The surface that this minibinder covered on its target, a DUF1436 family protein from Pasteurellaceae, had two neighboring parts. One was a hydrophobic patch, where a loop bearing methionine and leucine lay beside a helix rich in phenylalanine. The other was a stretch of β-sheet that mixed nonpolar and acidic side chains and offered backbone edges for hydrogen bonding.

Target sequence: MSKSKSIFIEVNCDFILVTSLITGMLSMVNPDQDFIFNEVDISDLDLGRLIKEKLNESKEISFEEFQAIFNSEKMEGLQKNLEEEMKKHYGYKNKKSIYKDMSSLSLEQDDLCITISPLHQDSLDGSTGISLPDNSPLEFKYDKNISDEELGKAIRQALTYCTSIYR

Starting sequence of the 89-residue binder: MSGGPFIIESVGPKVAFPSEEEAEEYAETLESLLRNRGFAVEVELVPLGTVIDEEDDKEHILYEQIVYHLDEDGRRLEPSPRDRRVFRL

Computed backbone of the complex, before any changes:
Amino acid sequence: MSKSKSIFIEVNCDFILVTSLITGMLSMVNPDQDFIFNEVDISDLDLGRLIKEKLNESKEISFEEFQAIFNSEKMEGLQKNLEEEMKKHYGYKNKKSIYKDMSSLSLEQDDLCITISPLHQDSLDGSTGISLPDNSPLEFKYDKNISDEELGKAIRQALTYCTSIYR
Amino acid sequence: MSGGPFIIESVGPKVAFPSEEEAEEYAETLESLLRNRGFAVEVELVPLGTVIDEEDDKEHILYEQIVYHLDEDGRRLEPSPRDRRVFRL
């Protein structure tokens, strides 16, 4: 069985947030990471480094470990606490202000490739994959050994394909 | 109820079990976890064949994990790339 690593990338006008995911029965936020709001004008090189750092934090966990974390008190309040930090730091008034202009990417790495998937925002805080006219997924694949700078460029290119019901 | 971003893919990771009974329990557990968080889903494991487990050297049944999102009538929606969903609760 090949291993995979997974991260989630969120960008609005104020910040870039790269979230490492853990995978058990499904992929979910790793509750034991540092959540750092990066400047949107971070260089392509530094963005690529951050992506690889967050991928290295991603791991597979056992069935039992997944259930314990999924049901944990830390997981229960994690997103609400993160949104409160966003409100305090950037002055957002509400959830809508955070998410209405947000673009999101899913990114996965296996033994051979990094795959970047632009998402369609279909609710304030939810997103789905994008289908091409032939019903195949919109995604961009790169050799896993892509340079940091080229990875940062690839992320910014992928963001231009994101769509939203609010735009 | 609030949580971090969850990625629910219609076609999830492949998993292997020594028996159909264990696969069914796994699927029911995932379905319950997701439903308790408010997702309208059904989980199915579709057999793909057998593999030799590296730890016990015995045949296990390999499954593809499918999470079906349900419509308002409780009917399964067809899986598609658009069903790779990210949710925050």

All structures were predicted, and every change in binding was a computational model's judgment of those structures rather than a measurement.

The binder laid its first helix over the hydrophobic patch, against target M25, L26, F63, F66 and F70. Its first strand made backbone hydrogen bonds with target S27 and V29, and its fifth strand did the same with target S127 and G129. Each variant was built on the current lead and compared with it, beginning with the starting design.

The first variant combined F6W/Q65N. Binder F6, in the first strand, had rested against target M28, F70 and M75, while binder Q65, in the fourth, had hydrogen-bonded to the backbone of target M25. The pair left predicted binding as it was. Tryptophan kept the same partners, whereas the shorter asparagine only grazed M25. That hydrogen bond appeared dispensable, unless the larger ring made up for its loss.

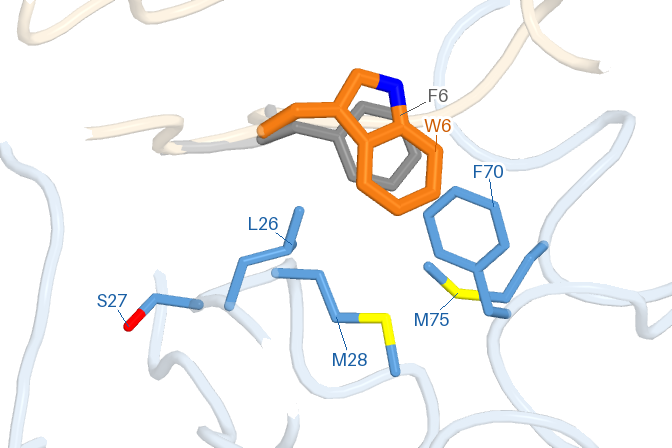
F6W near target M28, F70 and M75, with the old side chain in gray, the new one in orange and target residues in blue. The close-ups each come from a single predicted structure, whose polar contacts are dashed; the discussion ignores those that don't recur across predictions.

R82M replaced a loop arginine that had lain against target G129 and S131. Its computed effect on binding was neutral. The methionine leaned on target P137 instead, suggesting that the positive charge had contributed little in this setting.

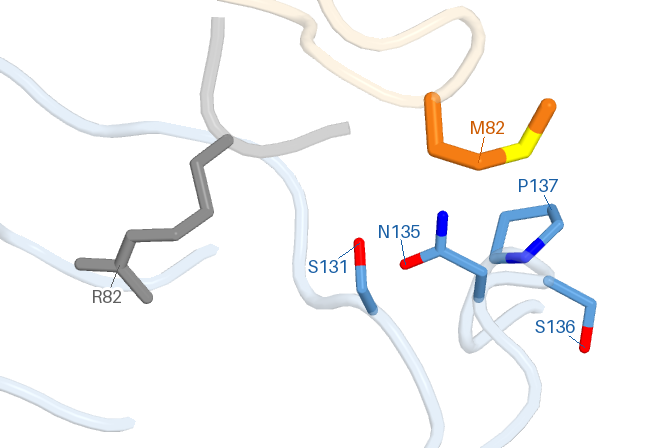
R82M near target S131 and P137, with the old binder laid onto the new pose.

L33Y/R88V altered both the helix and the fifth strand. Binder L33 had touched target F66 and F70. Binder R88 had formed a salt bridge with target E10, contacted Q79, Y99 and D125, and hydrogen-bonded to the D125 backbone. The prediction was no change in binding. Tyrosine retained the aromatic neighbors, reached target M25 and hydrogen-bonded to Q67 and N71. Valine lost the salt bridge but met target F8, Q79 and Y99, with a backbone bond to D125. Gains and losses may have canceled, or both may have been small.

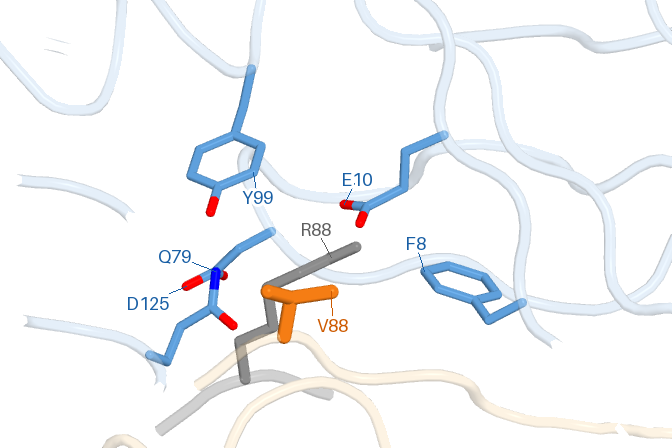
R88V among target F8, E10, Q79, Y99 and D125.

L62W enlarged a fourth-strand leucine that had scarcely reached target M1. Modelled binding stayed about where it was. The tryptophan did settle against M1, but chain ends are often mobile, and covering one probably offered little.

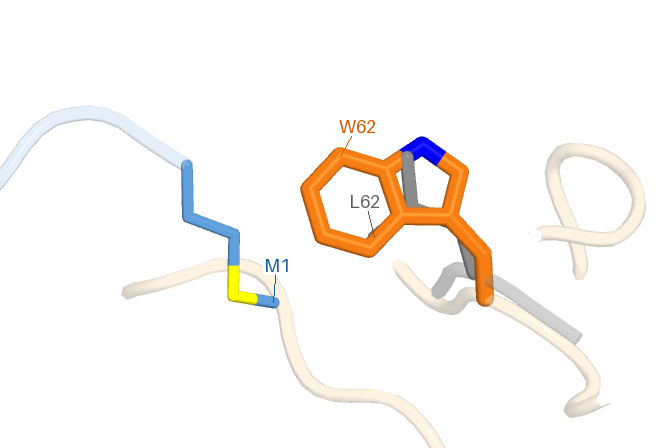
L62W beside target M1.

S2N changed a loop serine near the binder's amino terminus that had touched target K80. The substitution was predicted to be neutral. Asparagine kept that contact and added a backbone hydrogen bond with target Q79. Such a bond at the rim competes with water, which might explain the lack of benefit.

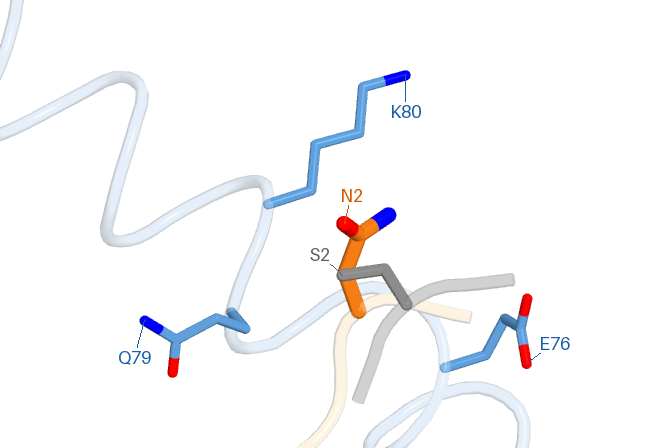
S2N near target E76, Q79 and K80.

L34V shortened a helix residue that had pressed against target L26. The result was no appreciable change in computed binding. Valine only brushed L26, so a smaller nonpolar side chain apparently sufficed, even with looser contact.

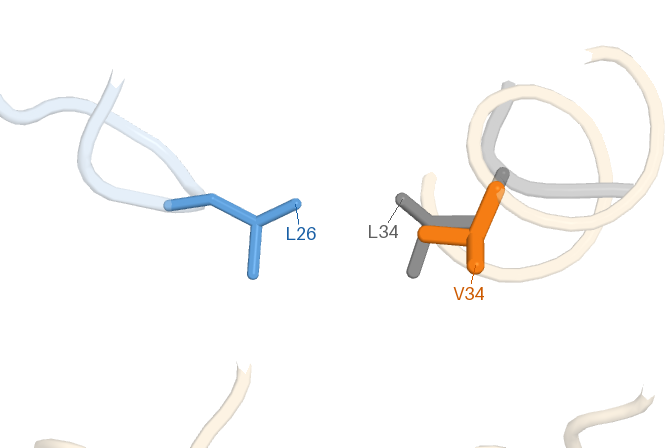
L34V opposite target L26.

T29E/L30V changed adjacent helix positions. Binder T29 had contacted target M25 and F63, and binder L30 had contacted target M25 and L26. Together the substitutions weakened predicted binding. Glutamate kept only F63, valine exchanged L26 for F63, and binder Y26 lost its hold on target M25. Poorer coverage of the target loop was a plausible cause, as were a charge beside nonpolar groups and valine's low preference for helices. Neither substitution could be blamed separately.

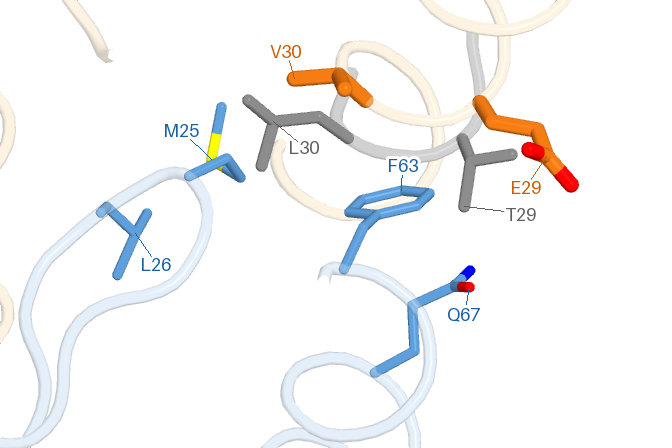
T29E/L30V facing target M25, L26, F63 and Q67.

P81R replaced a loop proline that had leaned on target P137. The expected effect on binding was neutral. Arginine found no lasting partner on the target, implying that neither the proline's contact nor its rigidity was essential.

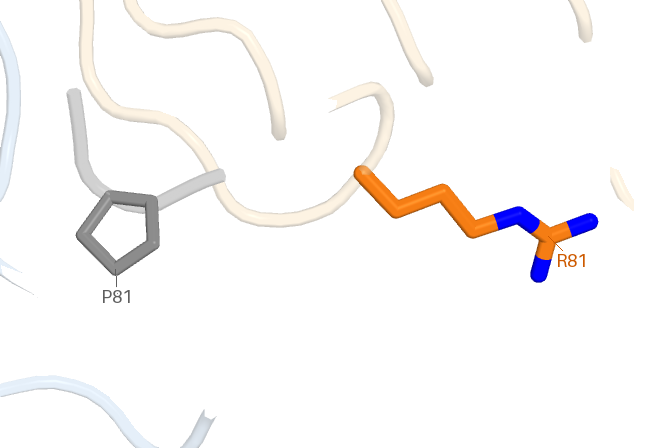
P81R, with the old binder laid onto the new pose and no target residue near enough to draw.

L33G/P81V changed that same proline along with the helix leucine that had covered target F66 and F70. This gave a worse binder in the prediction. Glycine hardly reached F70, and valine made no persistent contact. Glycine removes nonpolar surface and tends to destabilize helices, which offered a likely explanation given the tolerance of P81R, although neither substitution was tested alone.

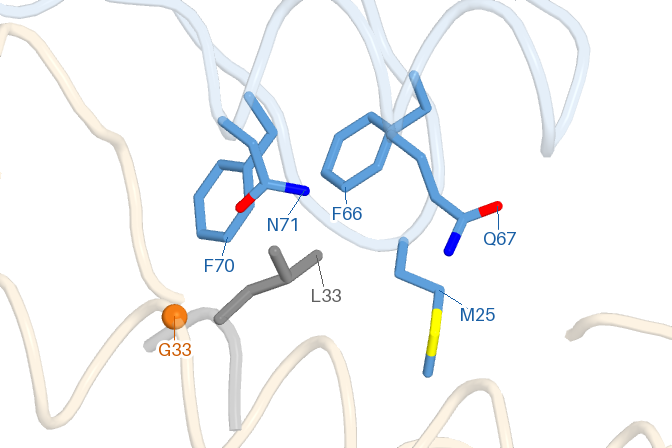
L33G near target F66, Q67, F70 and N71.

L34S put a small polar residue in place of the leucine that had met target L26. It weakened modelled binding, and the serine had no stable contact with the target. Set beside the tolerated valine, this suggested that the position could give up some size provided it stayed hydrophobic.

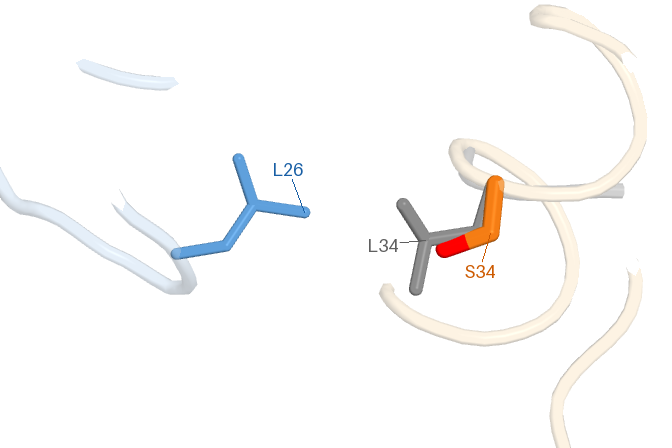
L34S opposite target L26.

R88Y exchanged the arginine that had paired with target E10 and touched Q79, Y99 and D125. The computed effect was neutral. Tyrosine hydrogen-bonded to E10 and lay against both E10 and D125, so an uncharged side chain seemed able to serve equally well.

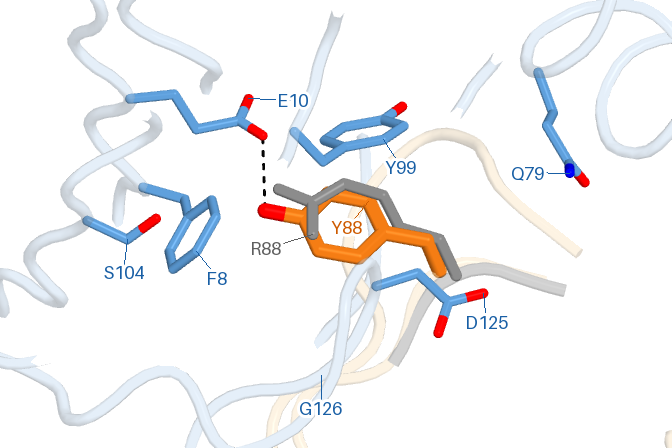
R88Y among target E10, Q79, Y99 and D125.

R88S cut the same arginine back much further, removing the long side chain that had reached target E10, Q79 and Y99. Again, no change in binding was predicted. Serine touched only target D125. With valine and tyrosine also tolerated, the arginine's extensive contacts seemed to bring little net benefit, perhaps because pairing charges requires stripping water from them.

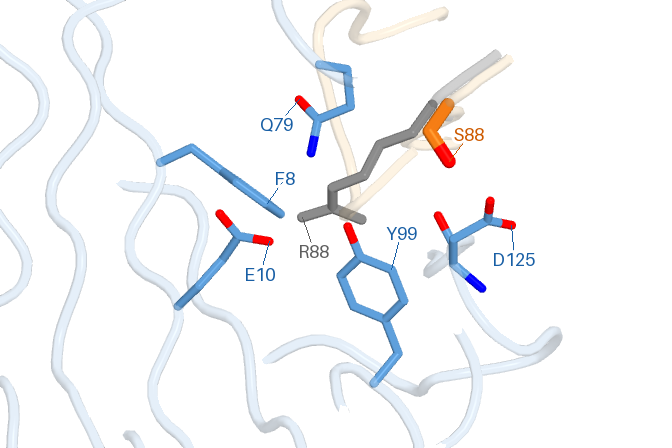
R88S near target E10, Y99 and D125.

F6L replaced the first-strand ring that had sat against target M28, F70 and M75. It strengthened predicted binding and became the current lead. Leucine kept M28 and F70 and traded M75 for target L26. Elsewhere, binder P5 gained target T19 and binder L89 gained M28 and M75, while binder R88 lost Q79. Since tryptophan had brought no gain in its paired variant, a compact branched shape probably suited this site better than aromatic bulk.

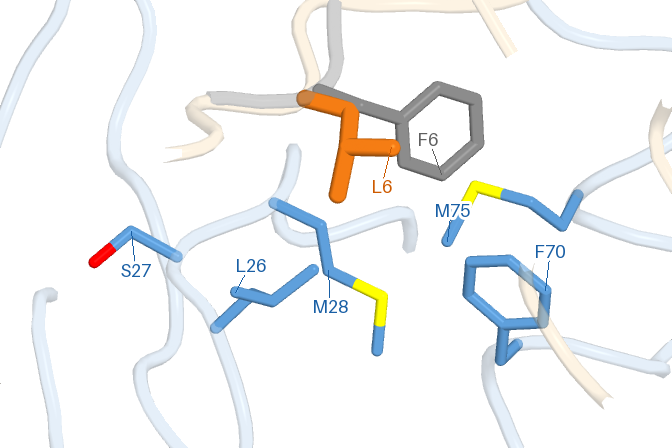
F6L among target L26, M28, F70 and M75.

L30M, made with F6L in place, changed the helix leucine lying on target M25 and L26. It left expected binding as it was and was not retained. Methionine held both partners, and binder I8 also came against L26. A flexible nonpolar chain of similar size appeared to do the same job.

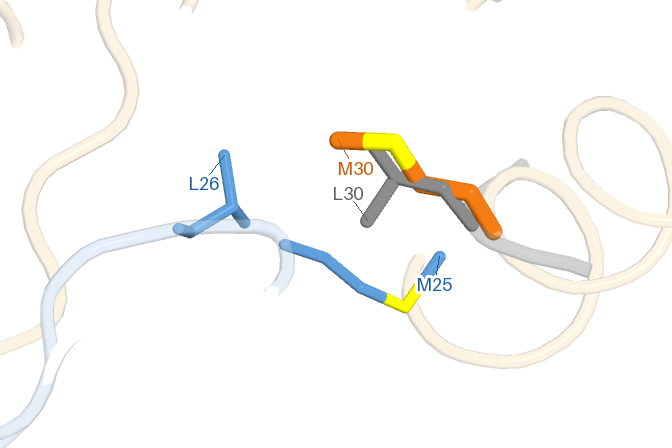
L30M against target M25 and L26.

P5L replaced a first-strand proline that had touched target F8, T19 and V29 and shared a backbone hydrogen bond with V29. The predicted effect was favorable, making P5L/F6L the current lead. Leucine preserved the bond and the F8 and T19 contacts, while its packing shifted from V29 to target L21. Farther away, binder R82 formed salt bridges with target E108 and E139, and binder L89 lost its recent contacts. Fuller coverage of the sheet's nonpolar face was the likely benefit.

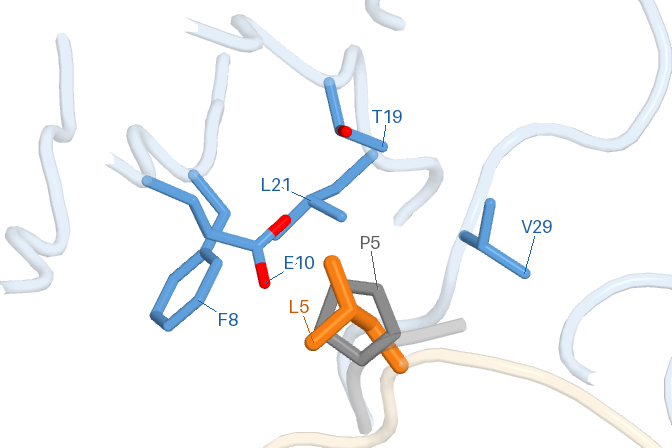
P5L near target F8, T19, L21 and V29.

E9D/R82A altered two charged residues. Binder E9, in the first strand, had sat near the like charge of target E108, while binder R82 had bridged to target E108 and E139 and touched P137. The model predicted a better binder, and both substitutions joined the current lead. The shorter aspartate had no sustained target contact, alanine nestled against target S131 and P137, and binder R84 lost a hydrogen bond to target S117. Relief of repulsion may have outweighed the lost salt bridges, or the small alanine may have fitted the loop better. The pairing left this unresolved.

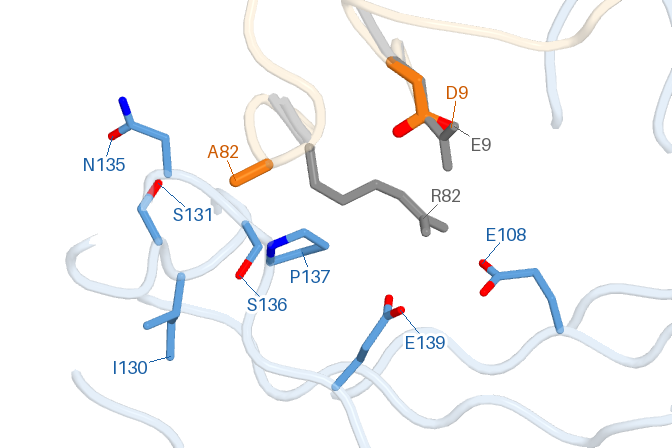
E9D/R82A near target E108, S131, P137 and E139.

L5E/L30I changed two leucines: binder L5, which had covered target F8, T19 and L21, and binder L30, which had rested on target M25 and L26. The pair greatly weakened predicted binding, and the current lead stood. Isoleucine kept both partners. Glutamate retained F8 and the backbone bond to target V29, but lost T19 and L21 and lay close to the negative charge of target E10. Lost packing combined with repulsion was the most visible explanation, although a cost from β-branched isoleucine in the helix could not be excluded.

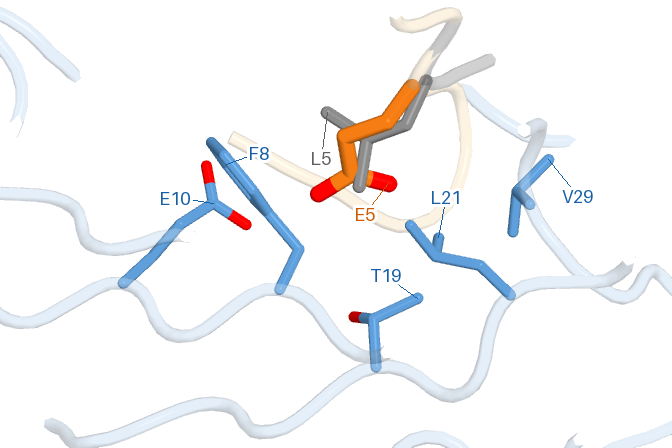
L5E near target F8, E10, T19 and L21.

The best design overall carried P5L/F6L/E9D/R82A and was predicted to bind far better than the starting design, with a confidently modelled interface.

Final sequence: MSGGLLIIDSVGPKVAFPSEEEAEEYAETLESLLRNRGFAVEVELVPLGTVIDEEDDKEHILYEQIVYHLDEDGRRLEPSPADRRVFRL

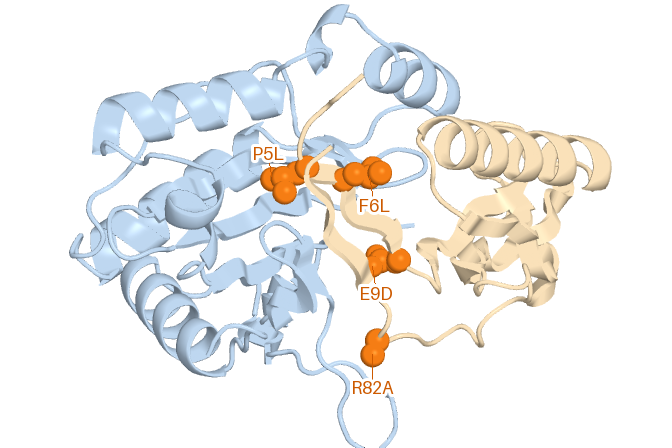
The whole final complex, with the target in pale blue, the binder in pale orange and the side chains of P5L/F6L/E9D/R82A as orange spheres.

The predictions favored a binder that combined backbone pairing with well-fitted hydrophobic side chains. In the first strand, that meant leucine at position 5 over target F8, T19 and L21, and leucine at position 6 against target L26 and F70. In the helix, they supported leucine or methionine at 30, a substantial side chain at 33 and a nonpolar one at 34. Binder I7, Y26, R37, R84 and V86 also carried interface contacts, including a salt bridge from R84 to target E108, but were never varied. Binder positions 2, 62, 81 and 88 accepted substitutions without predicted gain.

Near the acidic part of the target, the model preferred shorter residues at binder positions 9 and 82 when introduced together. The features to avoid, judging partly from paired substitutions, were acidic side chains reaching toward target E10 or E108, and helix changes that put glycine, serine or a negative charge against the hydrophobic patch.